The target is a bacterial cytosolic protein, or possibly one domain of it. Its binding site is a helical surface rich in glutamates, with a small hydrophobic patch and a few basic residues.

Target sequence: MAAKFKETFEEMVSKYEKEFDAFQELHDKYESDPKRWQAEFNLEGGKIMEIVRVYENKLCGHMENTQNATYSAGLAEKFRNEIKRYLPKLDMIGVTVG

Starting binder, a 119-residue nanobody: QVQLVESGGGLVQPGGSLRLSCAASGSIFTPAFMGWYRQAPGEQRESVASMLKRGYTYYADSVKGRFTISRDNAKNTVALQMNSLKPEDTAVYYCHAFIKEGGSVEKYWGQGTQVTVSS

This is the structural model for those sequences.
Amino acid sequence: MAAKFKETFEEMVSKYEKEFDAFQELHDKYESDPKRWQAEFNLEGGKIMEIVRVYENKLCGHMENTQNATYSAGLAEKFRNEIKRYLPKLDMIGVTVG
Amino acid sequence: QVQLVESGGGLVQPGGSLRLSCAASGSIFTPAFMGWYRQAPGEQRESVASMLKRGYTYYADSVKGRFTISRDNAKNTVALQMNSLKPEDTAVYYCHAFIKEGGSVEKYWGQGTQVTVSS
């Protein structure tokens, strides 16, 4: 597979360097104390996920027109996994603390 | 005009070492991302090692423990120390960077430097 999903990740974090740097700092706090930081993590994480969705769409293109949906889902998964290398708790954005 | 200039490639025996260097000339901004890709004949270009200006470092599984990436942000340079080289490391190595100014980011590739690992 080409390195397209890695270049997409590299472009995204480079364009939004300040946003991702700030979120990485919050991510570290969240890892240390999820209950304390979950609400802020969800709020700022939502902003990060808006950026992520833009780049995921750029990577995958318009799936309903001409692309194989399975191939596009595989690219999206690789892109999300690359982000999780950088931000391991990405999937915890939006989790409700009980 | 920004240019990426690689150096340090060459011919080396298996088990040997090389140090690649790359400078991002013509920019007053520190690159957000710098790294190395490689391409062997008949293969797709693959990411080897990379780092952000702050904190993030990536290594391909095939090079972990043998290669070390480092940056000098003041000089806009990135280096790749390659130890315990193997014939399968033979490739053209490309310096790669994203440089941001304001809200725009530009992608740059060097012209490549050949690394050949052979008896």
């Amino acid at each position: 597979m080409a390195a397209k999903f890695k270049e997409t990740f590299e472009e995204m974090v480079s364009k939004y360097e300040k946003e991702f740097d700030a979120f990485q700092e919050l991510h570290d706090k969240y890892e240390s104390d999820p209950k304390r930081w979950q609400a802020e993590f969800n709020l700022e994480g939502g902003k990060i996920m808006e950026i992520v969705r833009v780049y995921e769409n750029k990577l995958c293109g318009h799936m309903e027109n001409t692309q194989n949906a399975t191939y596009s889902a595989g690219l999206a998964e690789k892109f999300r996994n690359e982000i999780k290398r950088y931000l391991p708790k990405l999937d915890m954005i939006g989790v409700t603390v009980g | 005009q920004v240019q990426l200039v690689e150096s340090g490639g060459g011919l080396v025996q298996p088990g040997g070492s090389l140090r690649l260097s790359c400078a991002a000339s013509g920019s007053i901004f520190t690159p957000a991302f710098m790294g190395w890709y490689r391409q062997a004949p008949g293969e797709q270009r693959e990411s080897v090692a990379s780092m952000l200006k702050r904190g993030y470092t990536y290594y391909a599984d095939s090079v972990k423990g043998r290669f070390t990436i480092s940056r000098d942000n003041a000089k806009n340079t990135v280096a790749l120390q390659m130890n315990s080289l193997k014939p399968e490391d033979t490739a053209v190595y490309y310096c790669h960077a994203f440089i941001k100014e304001g809200g725009s980011v530009e992608k740059y590739w060097g012209q490549g430097t050949q690394v050949t690992v052979s008896s």

Numbering runs sequentially along each chain and follows no antibody scheme. Each mutant is compared with its parent, the best design so far. All structures and outcomes here are computed rather than measured, so real binding may differ.

## Mutant 1: position 98

Is replacing the binder's Phe98 with Asn predicted to weaken binding?

Result: Yes, it is predicted to bind worse than the parent. Phe98, in CDR3, lies against the target's Glu10, Glu11 and Ser14. With the small, polar Asn, no reliable binding arrangement emerges, perhaps because that broad contact is missing.

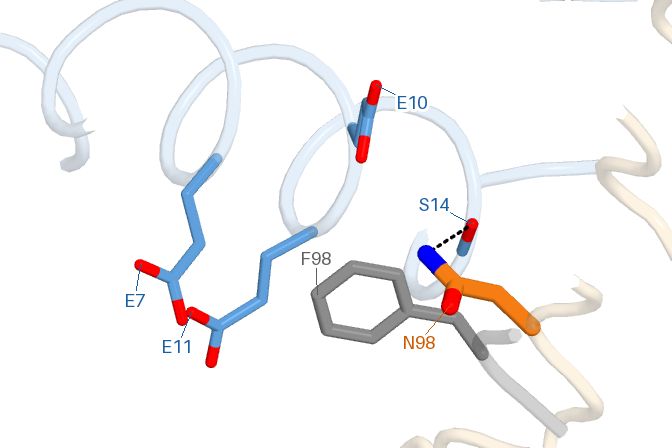
Phe98 to Asn, with the old side chain in gray, the new one in orange, and target Glu7, Glu10, Glu11 and Ser14 in blue. The close-ups each come from a single predicted structure, whose polar contacts are dashed; the text counts only contacts that most of the models share.

## Mutant 2: positions 32 and 56

Is weaker binding expected from Ala32 to Ser with Tyr56 to Phe?

Result: No, better binding is expected, and this becomes the parent. In CDR1, Ser32 keeps alanine's contact with target Ser14 and adds a hydrogen bond to Glu17. In CDR2, Phe56 gives up the hydrogen bond to target Glu82 and trades Phe9 for Arg85, staying against Tyr86. Either replacement could be responsible.

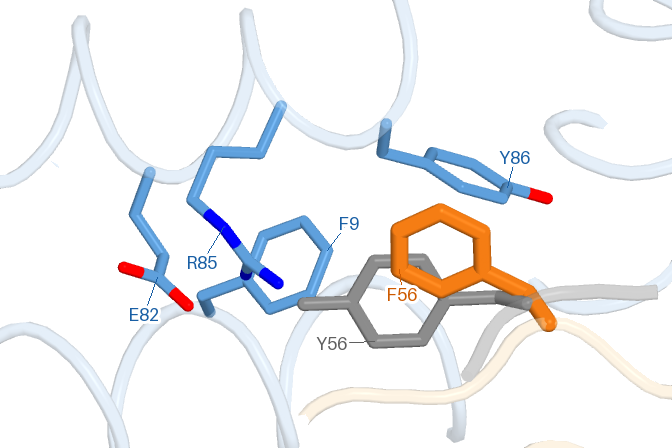
Tyr56 to Phe, with target Phe9, Glu82, Arg85 and Tyr86.

## Mutant 3: position 98

Is Phe98 to Glu predicted to make the nanobody bind more tightly?

Result: No, predicted binding is far weaker. The ring is gone and the binder cannot be placed with confidence. Repulsion from the target's Glu10 and Glu11 is a likely cause.

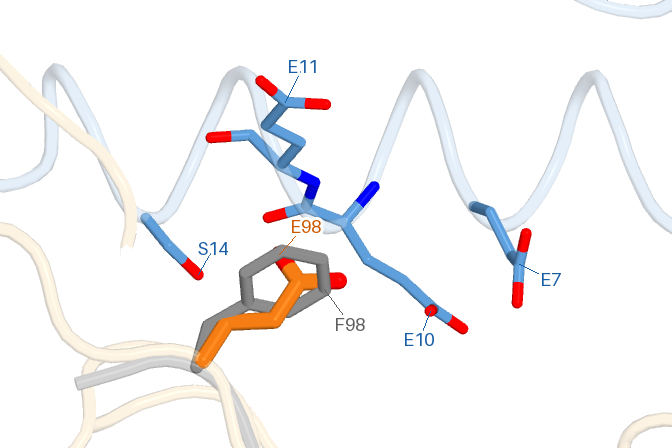
Phe98 to Glu, laid onto the parent's pose, with target Glu7, Glu10, Glu11 and Ser14.

## Mutant 4: position 107

Does Lys107 to Trp give the target a stronger predicted partner?

Result: No, a much weaker one is predicted. This CDR3 lysine pairs with target Glu7 in the starting design but has no stable contact in the parent. The mutant yields no dependable complex, and the contacts do not explain why.

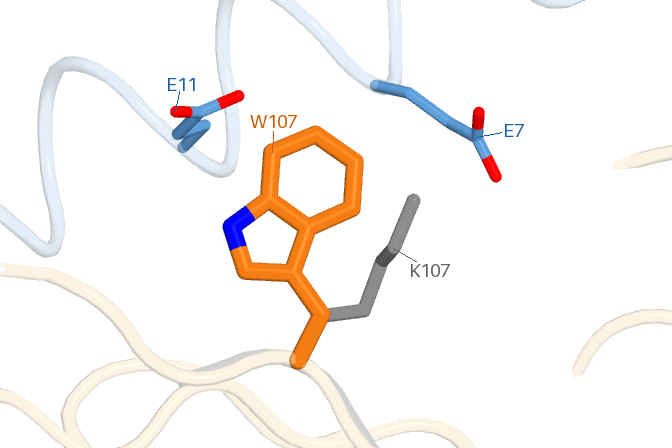
Lys107 to Trp, laid onto the parent's pose, with target Glu7 and Glu11.

## Mutant 5: position 98

Is the Phe98 to Val mutant predicted to bind worse than the parent?

Result: Yes, worse binding is expected. Valine still reaches target Glu10 and Ser14 but misses Glu11, and CDR2 loses contacts with target Lys6, Val13 and Arg85. The smaller side chain appears to loosen the fit in this parent.

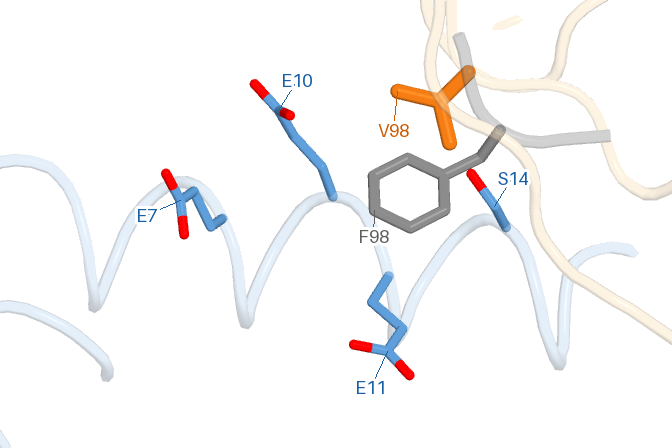
Phe98 to Val, with target Glu7, Glu10, Glu11 and Ser14.

## Mutant 6: positions 98 and 105

Would Phe98 to Val with Val105 to Ala be expected to bind less well?

Result: Yes, far weaker binding is expected, with no trustworthy pose. In the parent, CDR3's Val105 rests on target Ser14 and Lys15. The drop exceeds that of Val98 alone, suggesting that alanine removes useful packing.

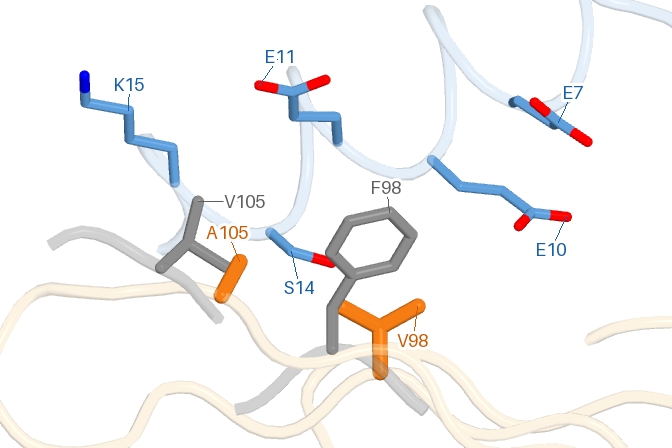
Phe98 to Val and Val105 to Ala, with target Glu10, Glu11, Ser14 and Lys15.

## Mutant 7: positions 56 and 103

Do Phe56 to Met and Gly103 to Glu tighten predicted binding?

Result: No, modelled binding is weaker. Met56 keeps target Tyr86 but loses Arg85, while CDR3 position 103 only grazes target Lys15 before and after. A flat ring may suit position 56 better than a flexible chain, though neither replacement is tested alone.

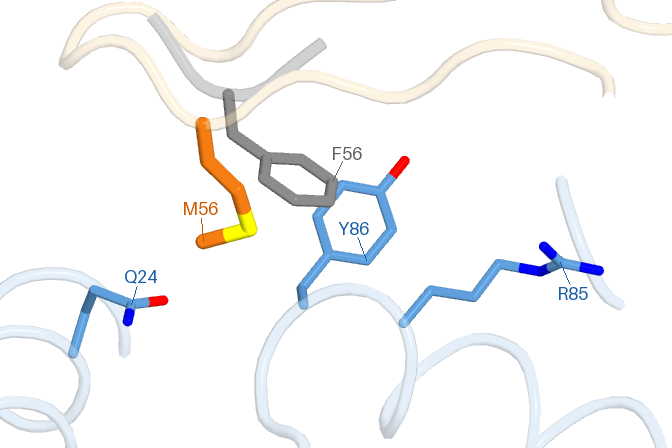
Phe56 to Met, with target Gln24, Arg85 and Tyr86.

## Mutant 8: positions 32, 98 and 103

Are Ser32 to His, Phe98 to Lys and Gly103 to Asp expected to make a stronger partner?

Result: No, a weaker one is predicted. His32 hydrogen bonds to target Glu17 and the Val13 backbone, Lys98 forms salt bridges with target Glu7 and Glu10, and the Asp103 backbone bonds to target Lys15. These polar gains may not repay the cost of shedding water and losing the ring's packing.

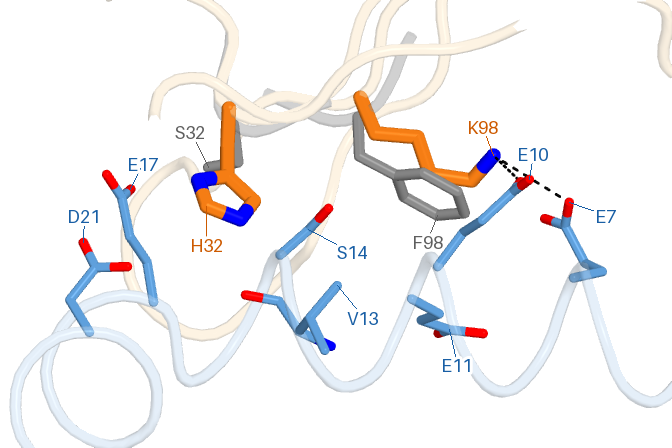
Phe98 to Lys and Ser32 to His, with target Glu7, Glu10, Val13 and Glu17.

## Mutant 9: positions 58, 98 and 107

Is combining Tyr58 to Leu, Phe98 to Val and Lys107 to Trp expected to weaken binding?

Result: No, it is predicted to bind better, and all three carry forward. In CDR2, Leu58 leaves tyrosine's partners, target Lys6 and Arg85, for the hydrophobic Phe9. Val98 only brushes the target, Trp107 lies across target Glu7 and Glu10, and binder Phe33 gains target Phe9 and Val13.

Val98 and Trp107 each fare worse alone, so context matters. Valine may make room for tryptophan, though Leu58's share cannot be separated.

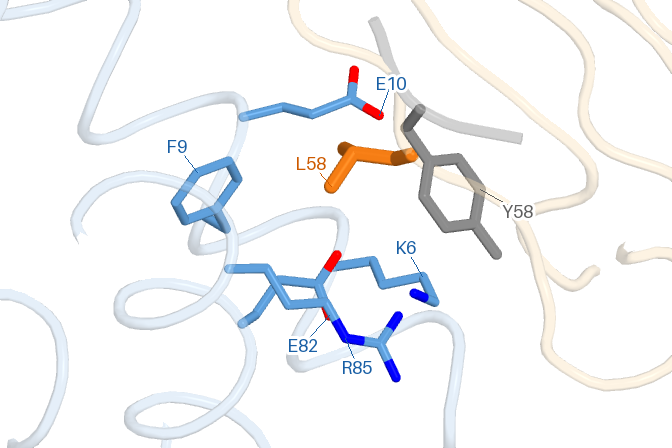
Tyr58 to Leu, with target Lys6, Phe9, Glu10, Glu82 and Arg85.

## Mutant 10: position 98

Is weaker binding expected from Val98 to Met?

Result: Yes, far weaker binding is predicted. Valine just skims target Glu10 and Ser14, while methionine leaves the binder's placement uncertain. The longer chain might crowd the binder's Trp107.

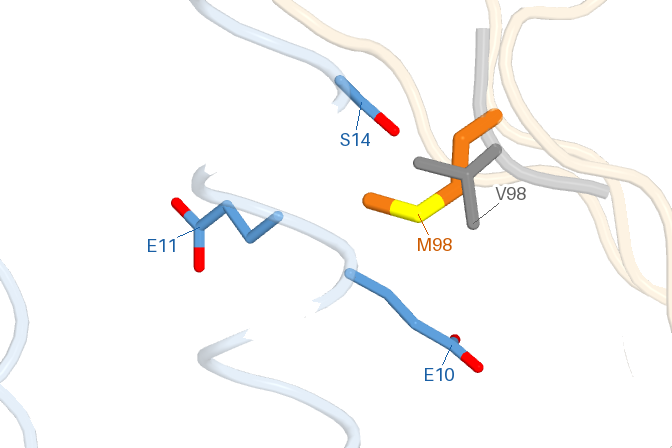
Val98 to Met, with target Glu10, Glu11 and Ser14.

## Mutant 11: position 58

Is the Leu58 to Glu mutant predicted to bind more tightly?

Result: No, computed binding is much weaker. Glu58 forms salt bridges with target Lys6 and Arg85 but leaves Phe9 and sits near the like-charged Glu82. Binder Phe33 also loses target Phe9 and Val13. Charge pairing seems a poor substitute for hydrophobic packing here.

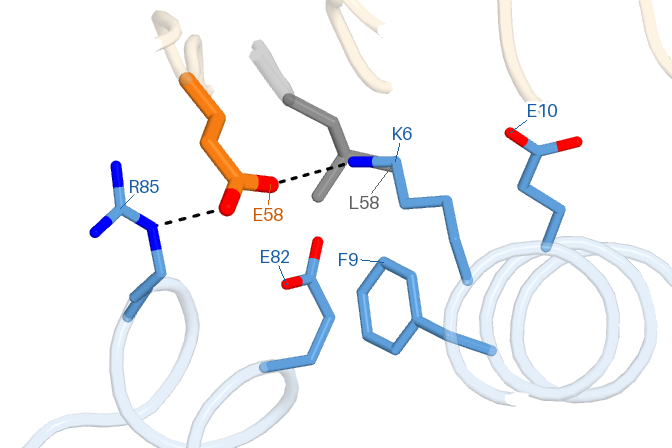
Leu58 to Glu, with target Lys6, Phe9, Glu82 and Arg85.

## Mutant 12: position 58

Is Leu58 to Phe expected to give the target a stronger partner?

Result: No, a roughly equivalent one is predicted, so leucine stays. The ring keeps target Phe9 and adds Arg85 and Tyr86, which suggests that covering Phe9 matters more than extra reach.

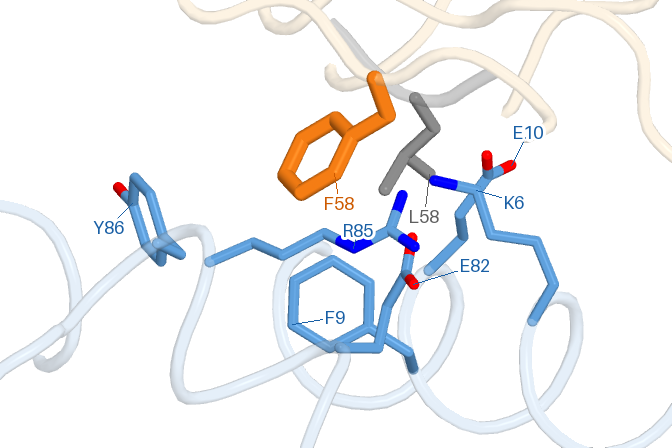
Leu58 to Phe, with target Phe9, Arg85 and Tyr86.

## Mutant 13: position 105

Is the Val105 to Asn mutant expected to bind worse than the parent?

Result: Yes, worse binding is predicted. Asparagine retains valine's contacts with target Glu11, Ser14 and Lys15, and adds hydrogen bonds to Glu11 and the Lys15 backbone. Burying its polar amide may cost more than those bonds return.

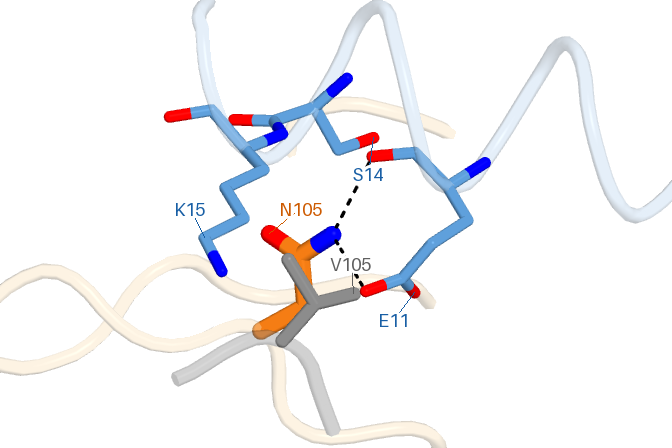
Val105 to Asn, with target Glu11, Ser14 and Lys15.

## Mutant 14: positions 32 and 54

Would Ser32 to Glu with Arg54 to Gln be expected to bind less well?

Result: Yes, far weaker binding is expected, and no convincing complex emerges. In the parent, Ser32 bonds to target Glu17, and CDR2's Arg54 rests on target Asp21. Adding a negative charge and removing a positive one probably suits this acidic stretch poorly.

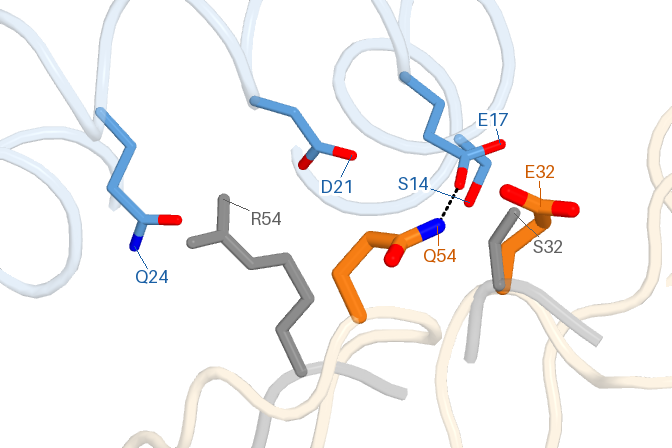
Arg54 to Gln and Ser32 to Glu, with target Ser14, Glu17, Asp21 and Gln24.

## Mutant 15: positions 58, 98 and 105

Do Leu58 to Tyr, Val98 to Thr and Val105 to Thr tighten predicted binding?

Result: No, modelled binding is far weaker. Tyr58 trades target Phe9 for Arg85 and Tyr86, Thr98 meets target Glu10, and Thr105 makes no lasting contact. The binder shifts, and its Ser32 loses target Ser14 and Glu17. No single replacement can be blamed.

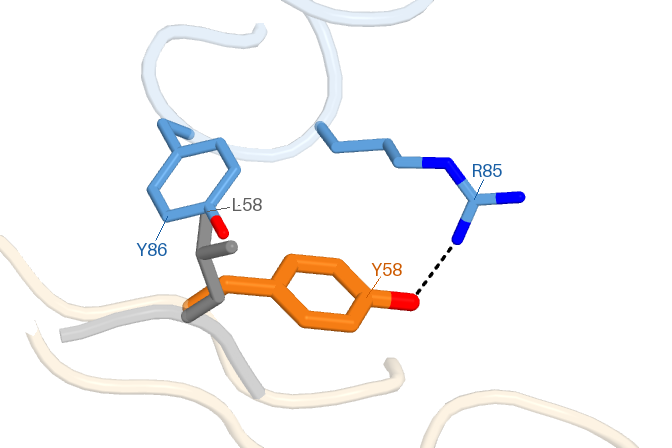
Leu58 to Tyr, with the parent laid onto the new pose, beside target Arg85 and Tyr86.

## Mutant 16: positions 33 and 54

Are Phe33 to Tyr and Arg54 to His expected to make a stronger partner?

Result: No, a weaker one is predicted. In CDR1, Tyr33 hydrogen bonds to target Lys6 and Glu10 but leaves Phe9 and Val13. His54 stays on target Asp21, bonding to it and Gln24. The lost hydrophobic contact may outweigh the new bonds.

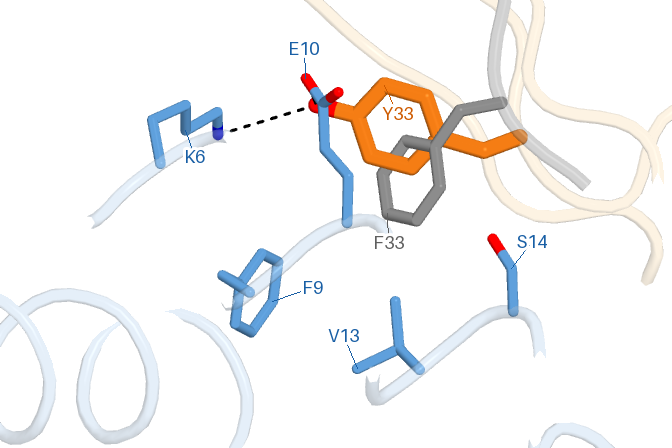
Phe33 to Tyr, with target Lys6, Phe9, Glu10 and Val13.

## Mutant 17: positions 53, 58 and 98

Is combining Lys53 to Arg, Leu58 to Phe and Val98 to Phe expected to weaken binding?

Result: Yes, it is predicted to bind far worse. In CDR2, Arg53 preserves the salt bridge to target Glu17, but the binder moves, costing Phe58 its contact with target Phe9 and Ser32 its bond to target Glu17. Phe98 presses on target Glu10 and Ser14. Since Phe58 alone is tolerated, crowding between binder Phe98 and Trp107 is plausible, though Arg53 may contribute.

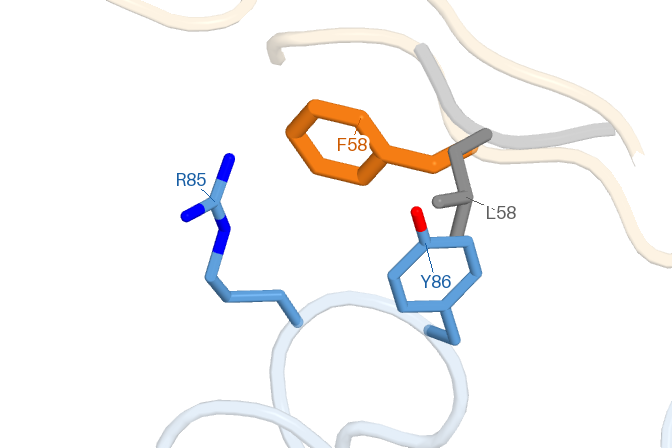
Leu58 to Phe, with the parent laid onto the new pose, beside target Arg85 and Tyr86.

## Mutant 18: position 52

Is weaker binding expected from Leu52 to Tyr?

Result: No, better binding is predicted, and the replacement is kept. This CDR2 leucine touches target Tyr86, whereas tyrosine lies against Val13 and Asp21 and hydrogen bonds to the latter. A ring tipped with a hydroxyl seems to suit this border between hydrophobic and acidic surface. The binder's Thr57 backbone also gains a bond to target Arg85.

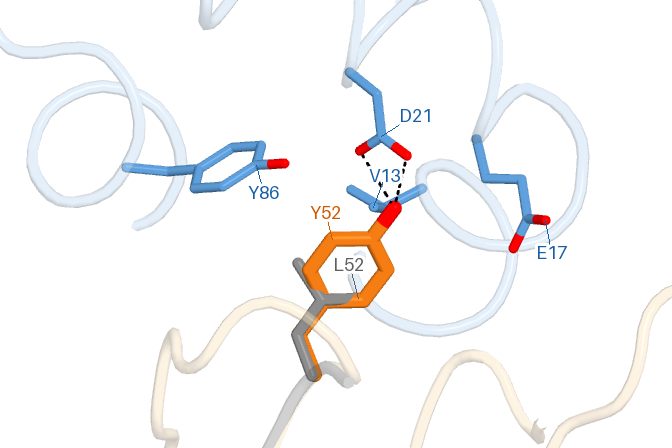
Leu52 to Tyr, with target Val13, Glu17, Asp21 and Tyr86.

## What this target wants

Mutant 18 is the best design overall, carrying Ala32 to Ser, Leu52 to Tyr, Tyr56 to Phe, Tyr58 to Leu, Phe98 to Val and Lys107 to Trp. It is predicted to bind far better than the start, with moderate confidence in the modelled interface.

Final sequence: QVQLVESGGGLVQPGGSLRLSCAASGSIFTPSFMGWYRQAPGEQRESVASMYKRGFTLYADSVKGRFTISRDNAKNTVALQMNSLKPEDTAVYYCHAVIKEGGSVEWYWGQGTQVTVSS

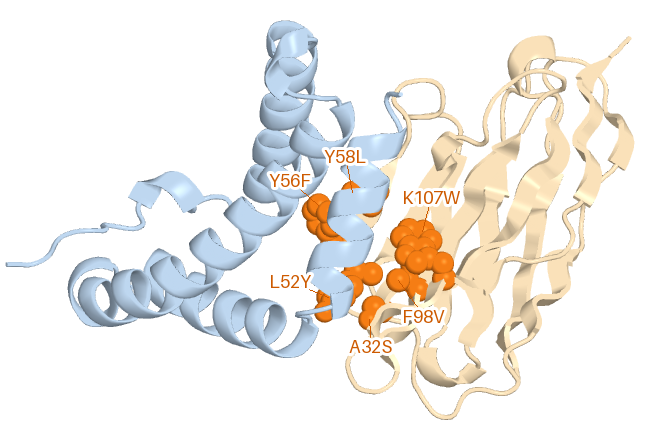
The final complex, with the target in pale blue, the binder in pale orange, and side chains that differ from the start as orange spheres.

The predictions favor hydrophobic cover for the target's Phe9, Val13 and Tyr86, supplied by binder Phe33, Tyr52, Phe56 and either Leu or Phe at 58. Beside this patch, they favor hydrogen bond donors and positive charges: binder Ser32 and Lys53 for target Glu17, and binder Tyr52 and Arg54 for target Asp21.

In CDR3, they favor nonpolar Val105 against target Ser14 and Lys15. Binder positions 98 and 107 seem best chosen together, with a single large ring between them: Phe98 with Lys107, or Val98 with Trp107 in the presence of Leu58.

The predictions argue against acidic side chains facing the target's carboxylates, and against trading nonpolar packing for polar contacts, even when the trade adds hydrogen bonds or salt bridges.